The target is a PqqD family protein from Actinomycetota.

Target sequence: MQGLPTLAAMAAHPAQVPRLDITETDDGLVVFQPETRRVHHLNVTAALIFELCTGANSDEQIVALVQQAFGLDEAPTAEVATVMASLRAEQLIA

Starting binder sequence: QNFSFFFEKLLEILQPLAKKGTKKVTFWNLFIIKVSISGGGGSEKVLRFREIEIEVPPSDSPEEILEKLEKVERKIEEIMKKELKKQ

Computed backbone of the complex, before any changes:
Amino acid sequence: MQGLPTLAAMAAHPAQVPRLDITETDDGLVVFQPETRRVHHLNVTAALIFELCTGANSDEQIVALVQQAFGLDEAPTAEVATVMASLRAEQLIA
Amino acid sequence: QNFSFFFEKLLEILQPLAKKGTKKVTFWNLFIIKVSISGGGGSEKVLRFREIEIEVPPSDSPEEILEKLEKVERKIEEIMKKELKKQ
Repeated sequence: MQGLPTLAAMAAHPAQVPRLDITETDDGLVVFQPETRRVHHLNVTAALIFELCTGANSDEQIVALVQQAFGLDEAPTAEVATVMASLRAEQLIA
Repeated sequence: QNFSFFFEKLLEILQPLAKKGTKKVTFWNLFIIKVSISGGGGSEKVLRFREIEIEVPPSDSPEEILEKLEKVERKIEEIMKKELKKQ
């Protein structure tokens, strides 16, 4: 390992925080946060965004993947940004 | 029609978590909505994000949790109906 990732790489590629307790359901995901003891139910569409937060995708790539997955006519930049901001605020991604 | 599968699984997850001090459940609803293009000849798909938050204190019984979940379901249905009427 050559050292810590760069600041730009960390900020540009959102990833799920570790130690979340994730359960699949027929209609999405249930995520339990042991540290805050909050529970989140993500419907299928919101779960896709969360699942794409692997550390391998930039925000722009996530927007493009969501647009393609759902056949959206316009890039959903604003709405994905809103979801991403909420995921960060709830400490579900970093 | 068969909402019981949705709520039955969620209730099973929530009961033990609530007893251990779970305080809030947040529902993340990202809707795909068809909206009309000017002139009424076409439509486009857009996203709409809505959060719903409920409290599930340790004192809640399974029946109380279920009532809260049914309320969330009705609120989701109302939001969806409202979005469709805007077209």

All structures and binding outcomes described here are computed predictions, with no experiment behind them.

The first trial pairs K24R with E53G. With both in place, predicted binding is about the same as for the starting design, which remains the incumbent. Binder Lys24, in the first strand, lies near the like-charged Arg38 of the target and forms a backbone hydrogen bond with target Val39. Arginine keeps that bond and no longer sits close to Arg38. In the second strand, glycine removes the acid that lay near target Glu90. Relieving these apparent repulsions brings no net benefit, so they may cost little to begin with.

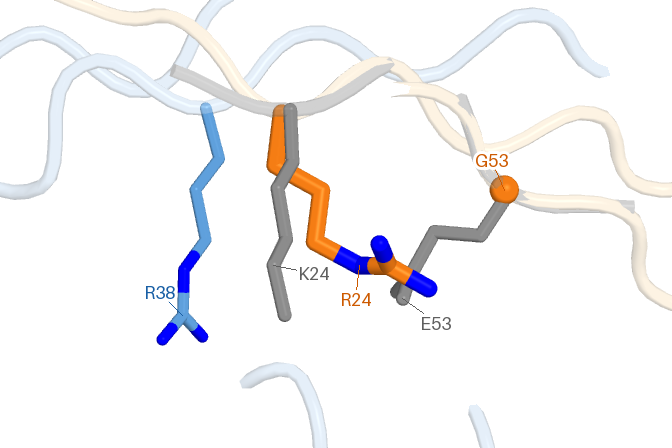
Close-up of K24R and E53G with target Arg38; in the close-ups, old side chains are gray, new ones orange and target residues blue. Dashes in these pictures mark polar contacts in a single prediction; the text follows the consensus of the predictions, so the two can differ.

The next trial makes E53R alone. This variant is predicted to bind far less strongly, and the model cannot place it on the target with confidence. On paper, reversing the charge near target Glu90 could turn a repulsion into a salt bridge. Since glycine was tolerated here, losing the glutamate is unlikely to be the problem, but the contacts do not reveal why arginine fares so badly.

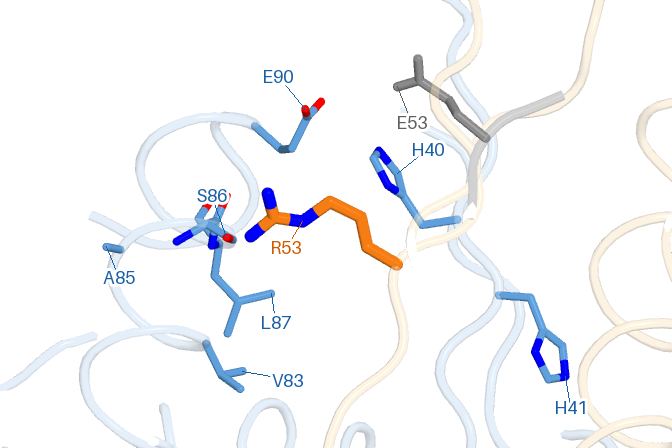
E53R laid onto the incumbent's pose, with target residues including His40, Ser86, Leu87 and Glu90.

Following G21W, the complex is predicted to show severely impaired binding, again without a reliable pose. Binder Gly21 sits in the loop between the first helix and the first strand, where it only grazes target Arg37. Glycine can adopt backbone angles that are difficult for other residues, so a bulky tryptophan may distort this turn.

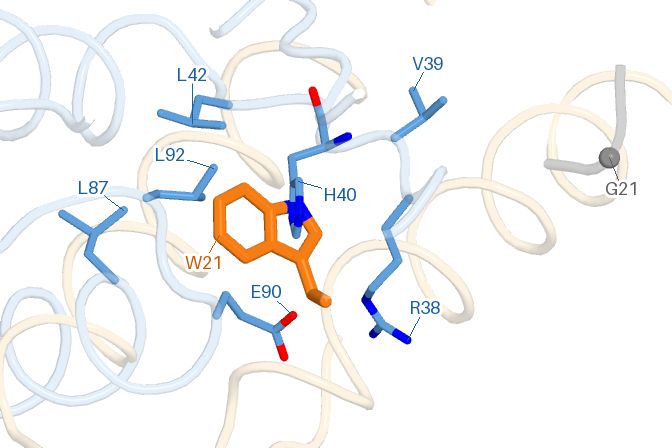
G21W laid onto the incumbent's pose, with target residues including Arg38, Val39 and His40.

K9E is expected to favor complex formation, and this design becomes the incumbent. In the binder's first helix, Lys9 merely brushed target Thr23, Glu24 and Thr25. Glutamate settles against Thr25 and hydrogen-bonds to the backbone of Asp26, apparently gaining enough to outweigh the nearby negative charge of that aspartate. Elsewhere, binder Glu51 gains a hydrogen bond to target Ser86, while binder Leu14 and Lys45 loosen from target Val39 and Leu72, respectively.

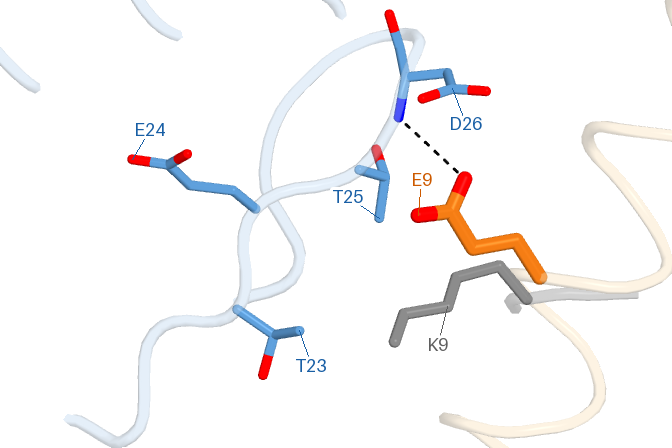
Close-up of K9E with target Thr23, Glu24, Thr25 and Asp26.

With F5Y and L17V in place, predicted binding is much weaker than for the incumbent, and no dependable pose emerges. Binder Phe5 has no persistent contact with the target, whereas Leu17 reaches from the first helix to target Phe32 and Val39. Valine is shorter and less comfortable in a helix, which makes it the more obvious suspect, though the trial does not separate the substitutions.

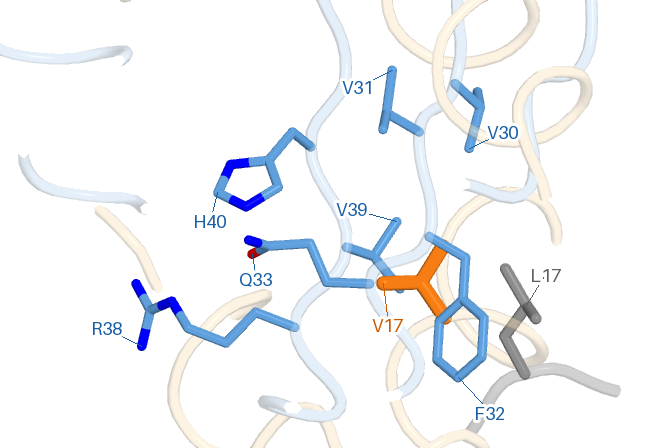
L17V laid onto the incumbent's pose, with target residues including Val30, Phe32 and Val39.

The variant carrying F27Y and W28F is expected to bind far less strongly. Both positions lie in the binder's first strand, and Tyr27 rests against target His41 as phenylalanine did. Trp28 hydrogen-bonded to target His40 and spread across His40, His41, Leu42, Ser86, Leu87, Glu90 and Leu92. Phenylalanine keeps the backbone bonds to His41 and Asn43 and much of the packing, but its side chain gives up His40, His41 and Ser86. Its lack of a polar group for His40 is a plausible cause, although the new hydroxyl at position 27 could also contribute.

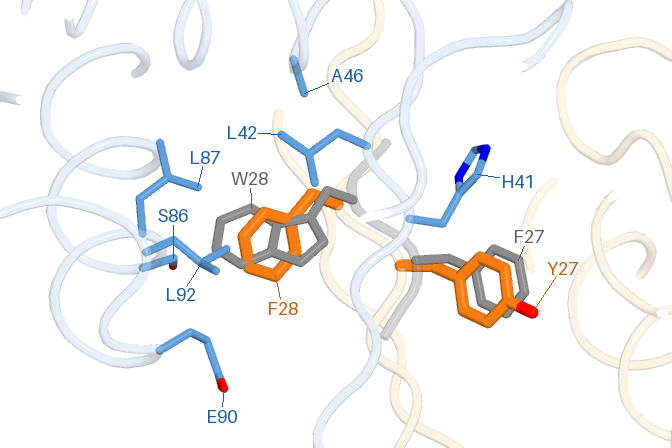
Close-up of W28F and F27Y with target residues including His41, Leu42, Leu87 and Glu90.

Following V46F and E51N, both in the binder's second strand, the modelled complex shows essentially unchanged binding, so the incumbent stays. Phe46 only skims target Leu72, as valine did, and its extra surface finds no new partner. Asn51 loses the hydrogen bond to target Ser86, and binder Glu44 moves away from target Asp73 and Glu74. The Ser86 bond seems dispensable, unless relief of that acidic crowding masks its loss.

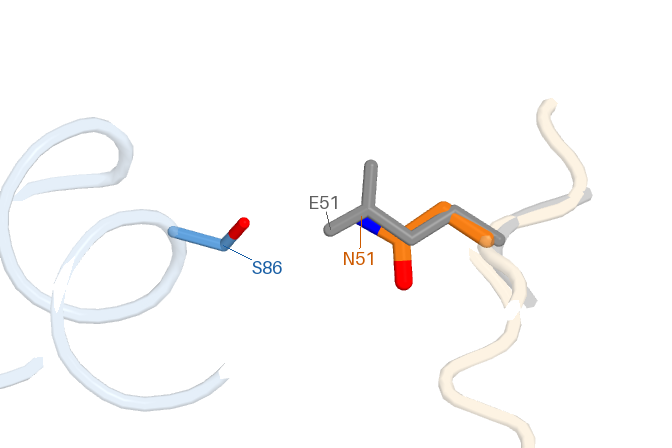
Close-up of E51N with target Ser86.

Together, L10I and L17E are predicted to disfavor complex formation strongly, leaving the binder's placement uncertain. Binder Leu10 makes only glancing contact with target Val30 and His41. Glutamate at position 17 would bring a charge to the hydrophobic patch of target Phe32 and Val39, where shedding its water would be costly. Both designs that replace Leu17 fare badly, which suggests that it matters, although each carries another substitution.

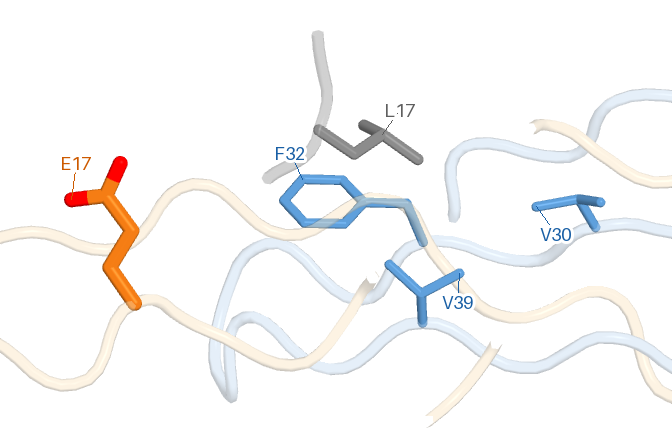
L17E laid onto the incumbent's pose, with target Val30, Phe32 and Val39.

With M80R in place, predicted binding is about the same as for the incumbent, and the substitution is not kept. Position 80 lies in the binder's second helix, and neither side chain engages the target. The backbone hydrogen bond from binder Lys20 to target Arg37 disappears without evident cost.

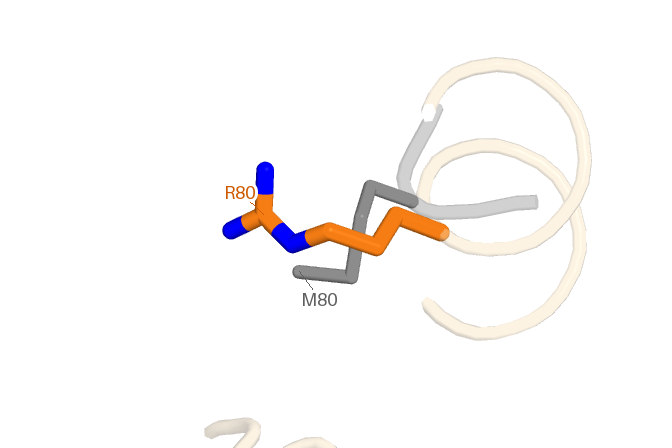
Close-up of M80R, with no target residue near enough to be drawn.

The variant with E9T and W28T is predicted to bind much less strongly and has no well-defined pose. Threonine at binder position 9 is probably too short to reach the backbone of target Asp26. At position 28 it would leave much of the surface around target His40, Leu42 and Leu87 uncovered. Either loss could account for the result.

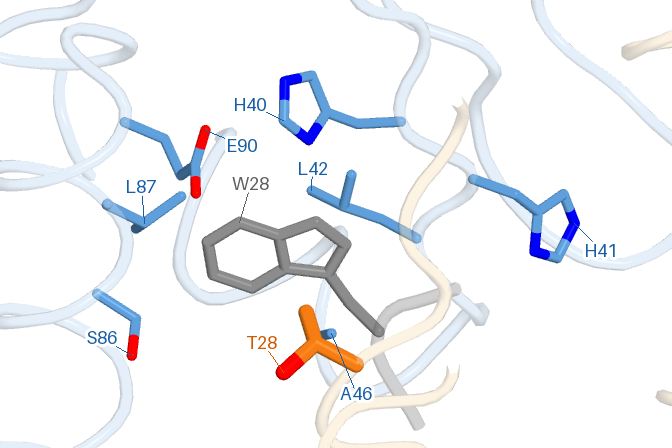
W28T laid onto the incumbent's pose, with target residues including His40, Leu42 and Leu87.

Following F27L and E44K, the complex is predicted to show impaired binding. Binder Leu27 still lies against target His41. In the second strand, Lys44 replaces an acid that sat near target Asp73 and Glu74, touching both and forming a salt bridge with Glu74. Binder Leu14 and Lys45 regain their packing, though Glu51 now approaches the like-charged target Glu90. These mostly attractive changes do not explain the decline, and they show that a new salt bridge does not guarantee a better prediction.

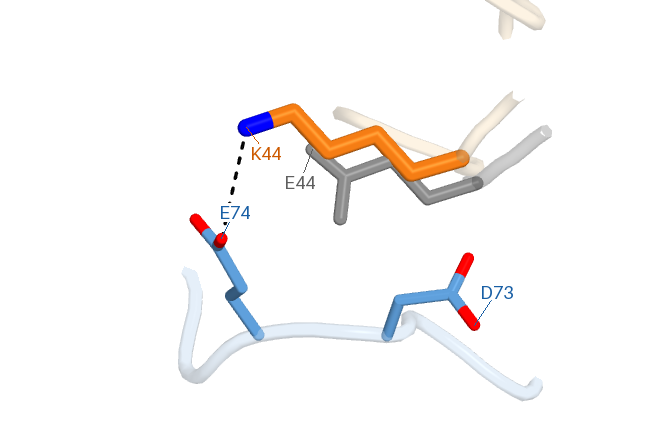
Close-up of E44K with target Asp73 and Glu74.

L14V combined with V46E is expected to disfavor complex formation. Binder Leu14 lightly touches target Val39, and the shorter valine loses that contact. Glu46 remains at the fringe of target Leu72. So little changes at the interface that the cost may lie within the binder, since valine suits a helix less well than leucine, and glutamate suits a strand less well than valine.

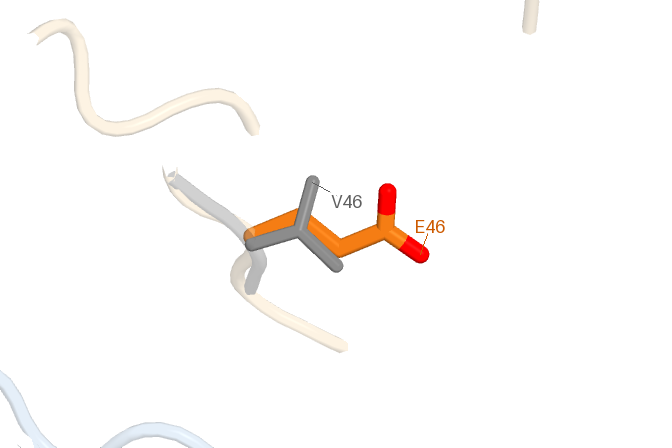
Close-up of V46E, with no target residue within drawing range.

With V25D and F49W in place, predicted binding is far weaker, and the model finds no convincing arrangement. Binder Val25 covers target Val39 from the first strand, so aspartate puts a charged, poor strand former at a hydrophobic contact. Binder Phe49 lies along a target helix, against Glu79, Thr82, Val83 and Ser86, where tryptophan may be too large. The blame cannot be divided between them.

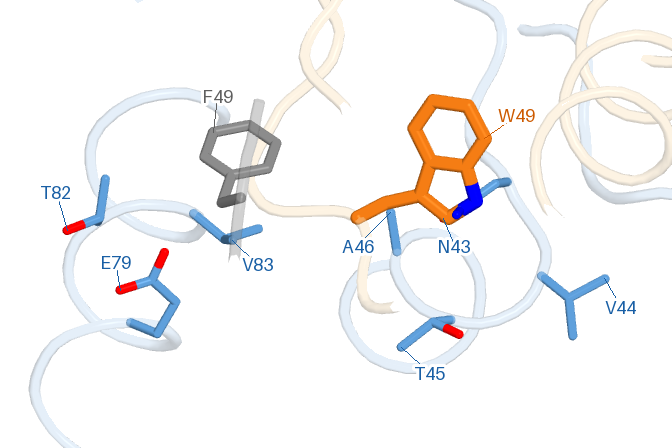
F49W laid onto the incumbent's pose, with target residues including Glu79, Thr82 and Val83.

The I13M variant is predicted to bind less strongly. From the binder's first helix, Ile13 nestles against target Thr23 and Val30. Methionine retains both contacts and extends to Thr25, so lost contact is not the explanation. Its long, flexible chain may be more costly to hold in place than a compact branched one.

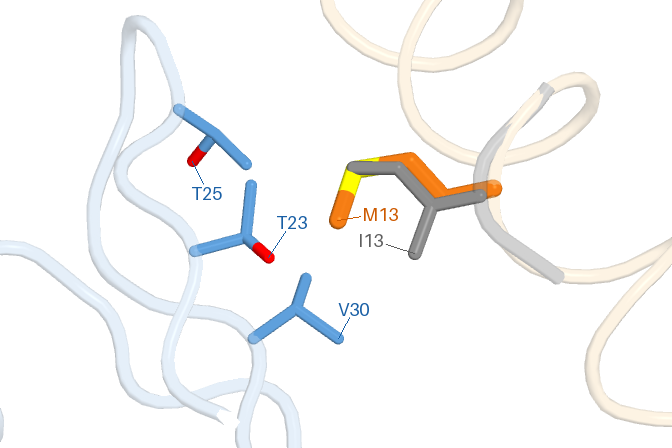
Close-up of I13M with target Thr23, Thr25 and Val30.

Following I13V, the complex shows unchanged predicted binding, and the incumbent keeps its isoleucine. Valine stays against target Val30 but loses Thr23, while binder Lys24 drifts from target Arg38. Taken with the methionine result, this suggests that a compact, beta-branched side chain on Val30 matters more than additional reach.

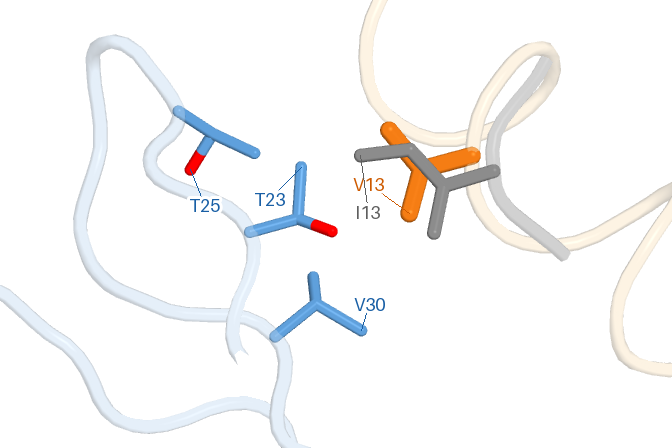
Close-up of I13V with target Thr23, Thr25 and Val30.

K23L together with W28Y is predicted to favor complex formation, and the design, which retains K9E, becomes the incumbent. At the start of the binder's first strand, Lys23 scarcely met target Arg37, whereas leucine lies against both Arg37 and Val39. An uncharged, hydrophobic side chain should suit the arginine's aliphatic stem and the neighboring valine. Tyr28 covers less than tryptophan, but it keeps the packing with target His40, Leu42 and Leu87, the backbone bonds and, unlike phenylalanine, the hydrogen bond to His40.

The nearby contacts also rearrange. Binder Leu17 and Gly21 form backbone hydrogen bonds to target Arg37 in place of the one from Lys20, and Leu14 returns to target Val39 as Leu17 and Thr22 leave it. Neither substitution is tested alone, so the predicted gain belongs to the pair.

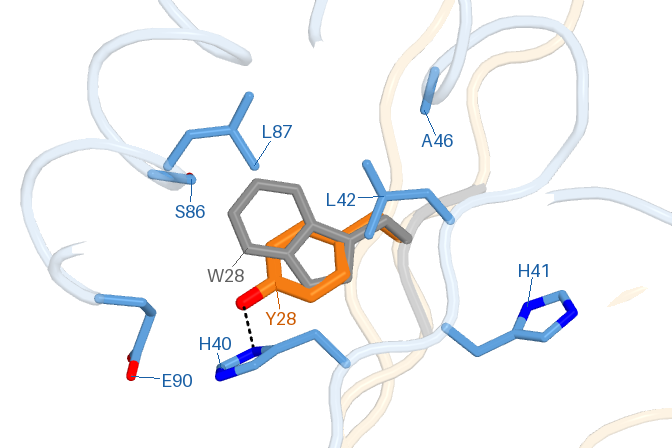
Close-up of W28Y with target residues including His40, Leu42 and Leu87.

With F27I in place, predicted binding is about the same as for the incumbent, which stands. Isoleucine makes only slight contact with target His41, while binder Tyr28 picks up packing with that histidine and binder Glu9 with target Asp26. An aromatic ring at position 27 therefore appears unnecessary in this background, perhaps because its neighbor compensates.

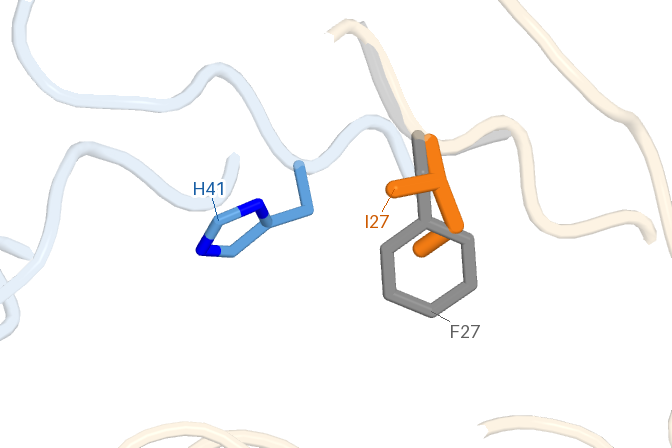
Close-up of F27I with target His41.

The best design overall carries K9E, K23L and W28Y. It is predicted to bind better than the starting design, with a confidently modelled interface.

Final binder sequence: QNFSFFFEELLEILQPLAKKGTLKVTFYNLFIIKVSISGGGGSEKVLRFREIEIEVPPSDSPEEILEKLEKVERKIEEIMKKELKKQ

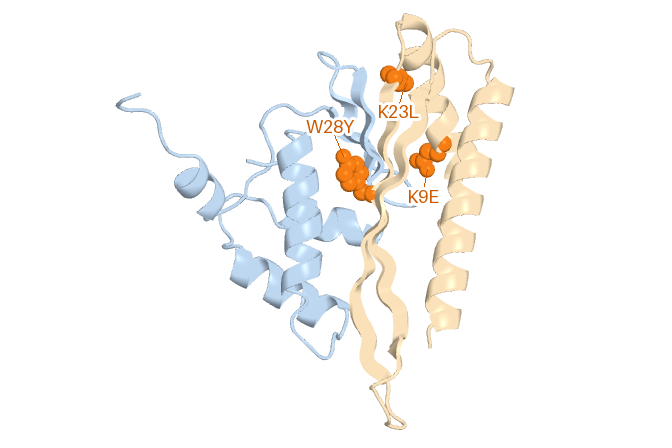
The whole final complex, with the target pale blue, the binder pale orange and the side chains that differ from the start shown as orange spheres.

For this target, the predictions favor a binder strand that pairs, through the backbones of positions 24, 26 and 28, with the target strand from Arg37 to Asn43. Position 28 appears to need an aromatic side chain that can hydrogen-bond to target His40 while covering Leu42 and Leu87, as tyrosine and tryptophan do. The target's Val30, Phe32 and Val39 are best served by hydrophobic residues, with isoleucine or valine at binder position 13, leucine at 14, 17 and 23, and valine at 25, though all but position 13 were varied only in pairs. Glutamate at position 9 is favored beside the backbone of target Asp26. Binder Leu30, Ile32, Leu47 and Phe49 cover the target's helical face and adjoining loop, and the first three were never varied.

The predictions argue against tryptophan at binder position 21, arginine at 53 and methionine at 13 and, less directly, against acids on the hydrophobic patch or a residue at 28 that cannot bond to His40. Positions 27 and 80 allow some latitude, while designs that relieve or reverse like charges near target Arg38, Glu74 or Glu90 bring no predicted gain.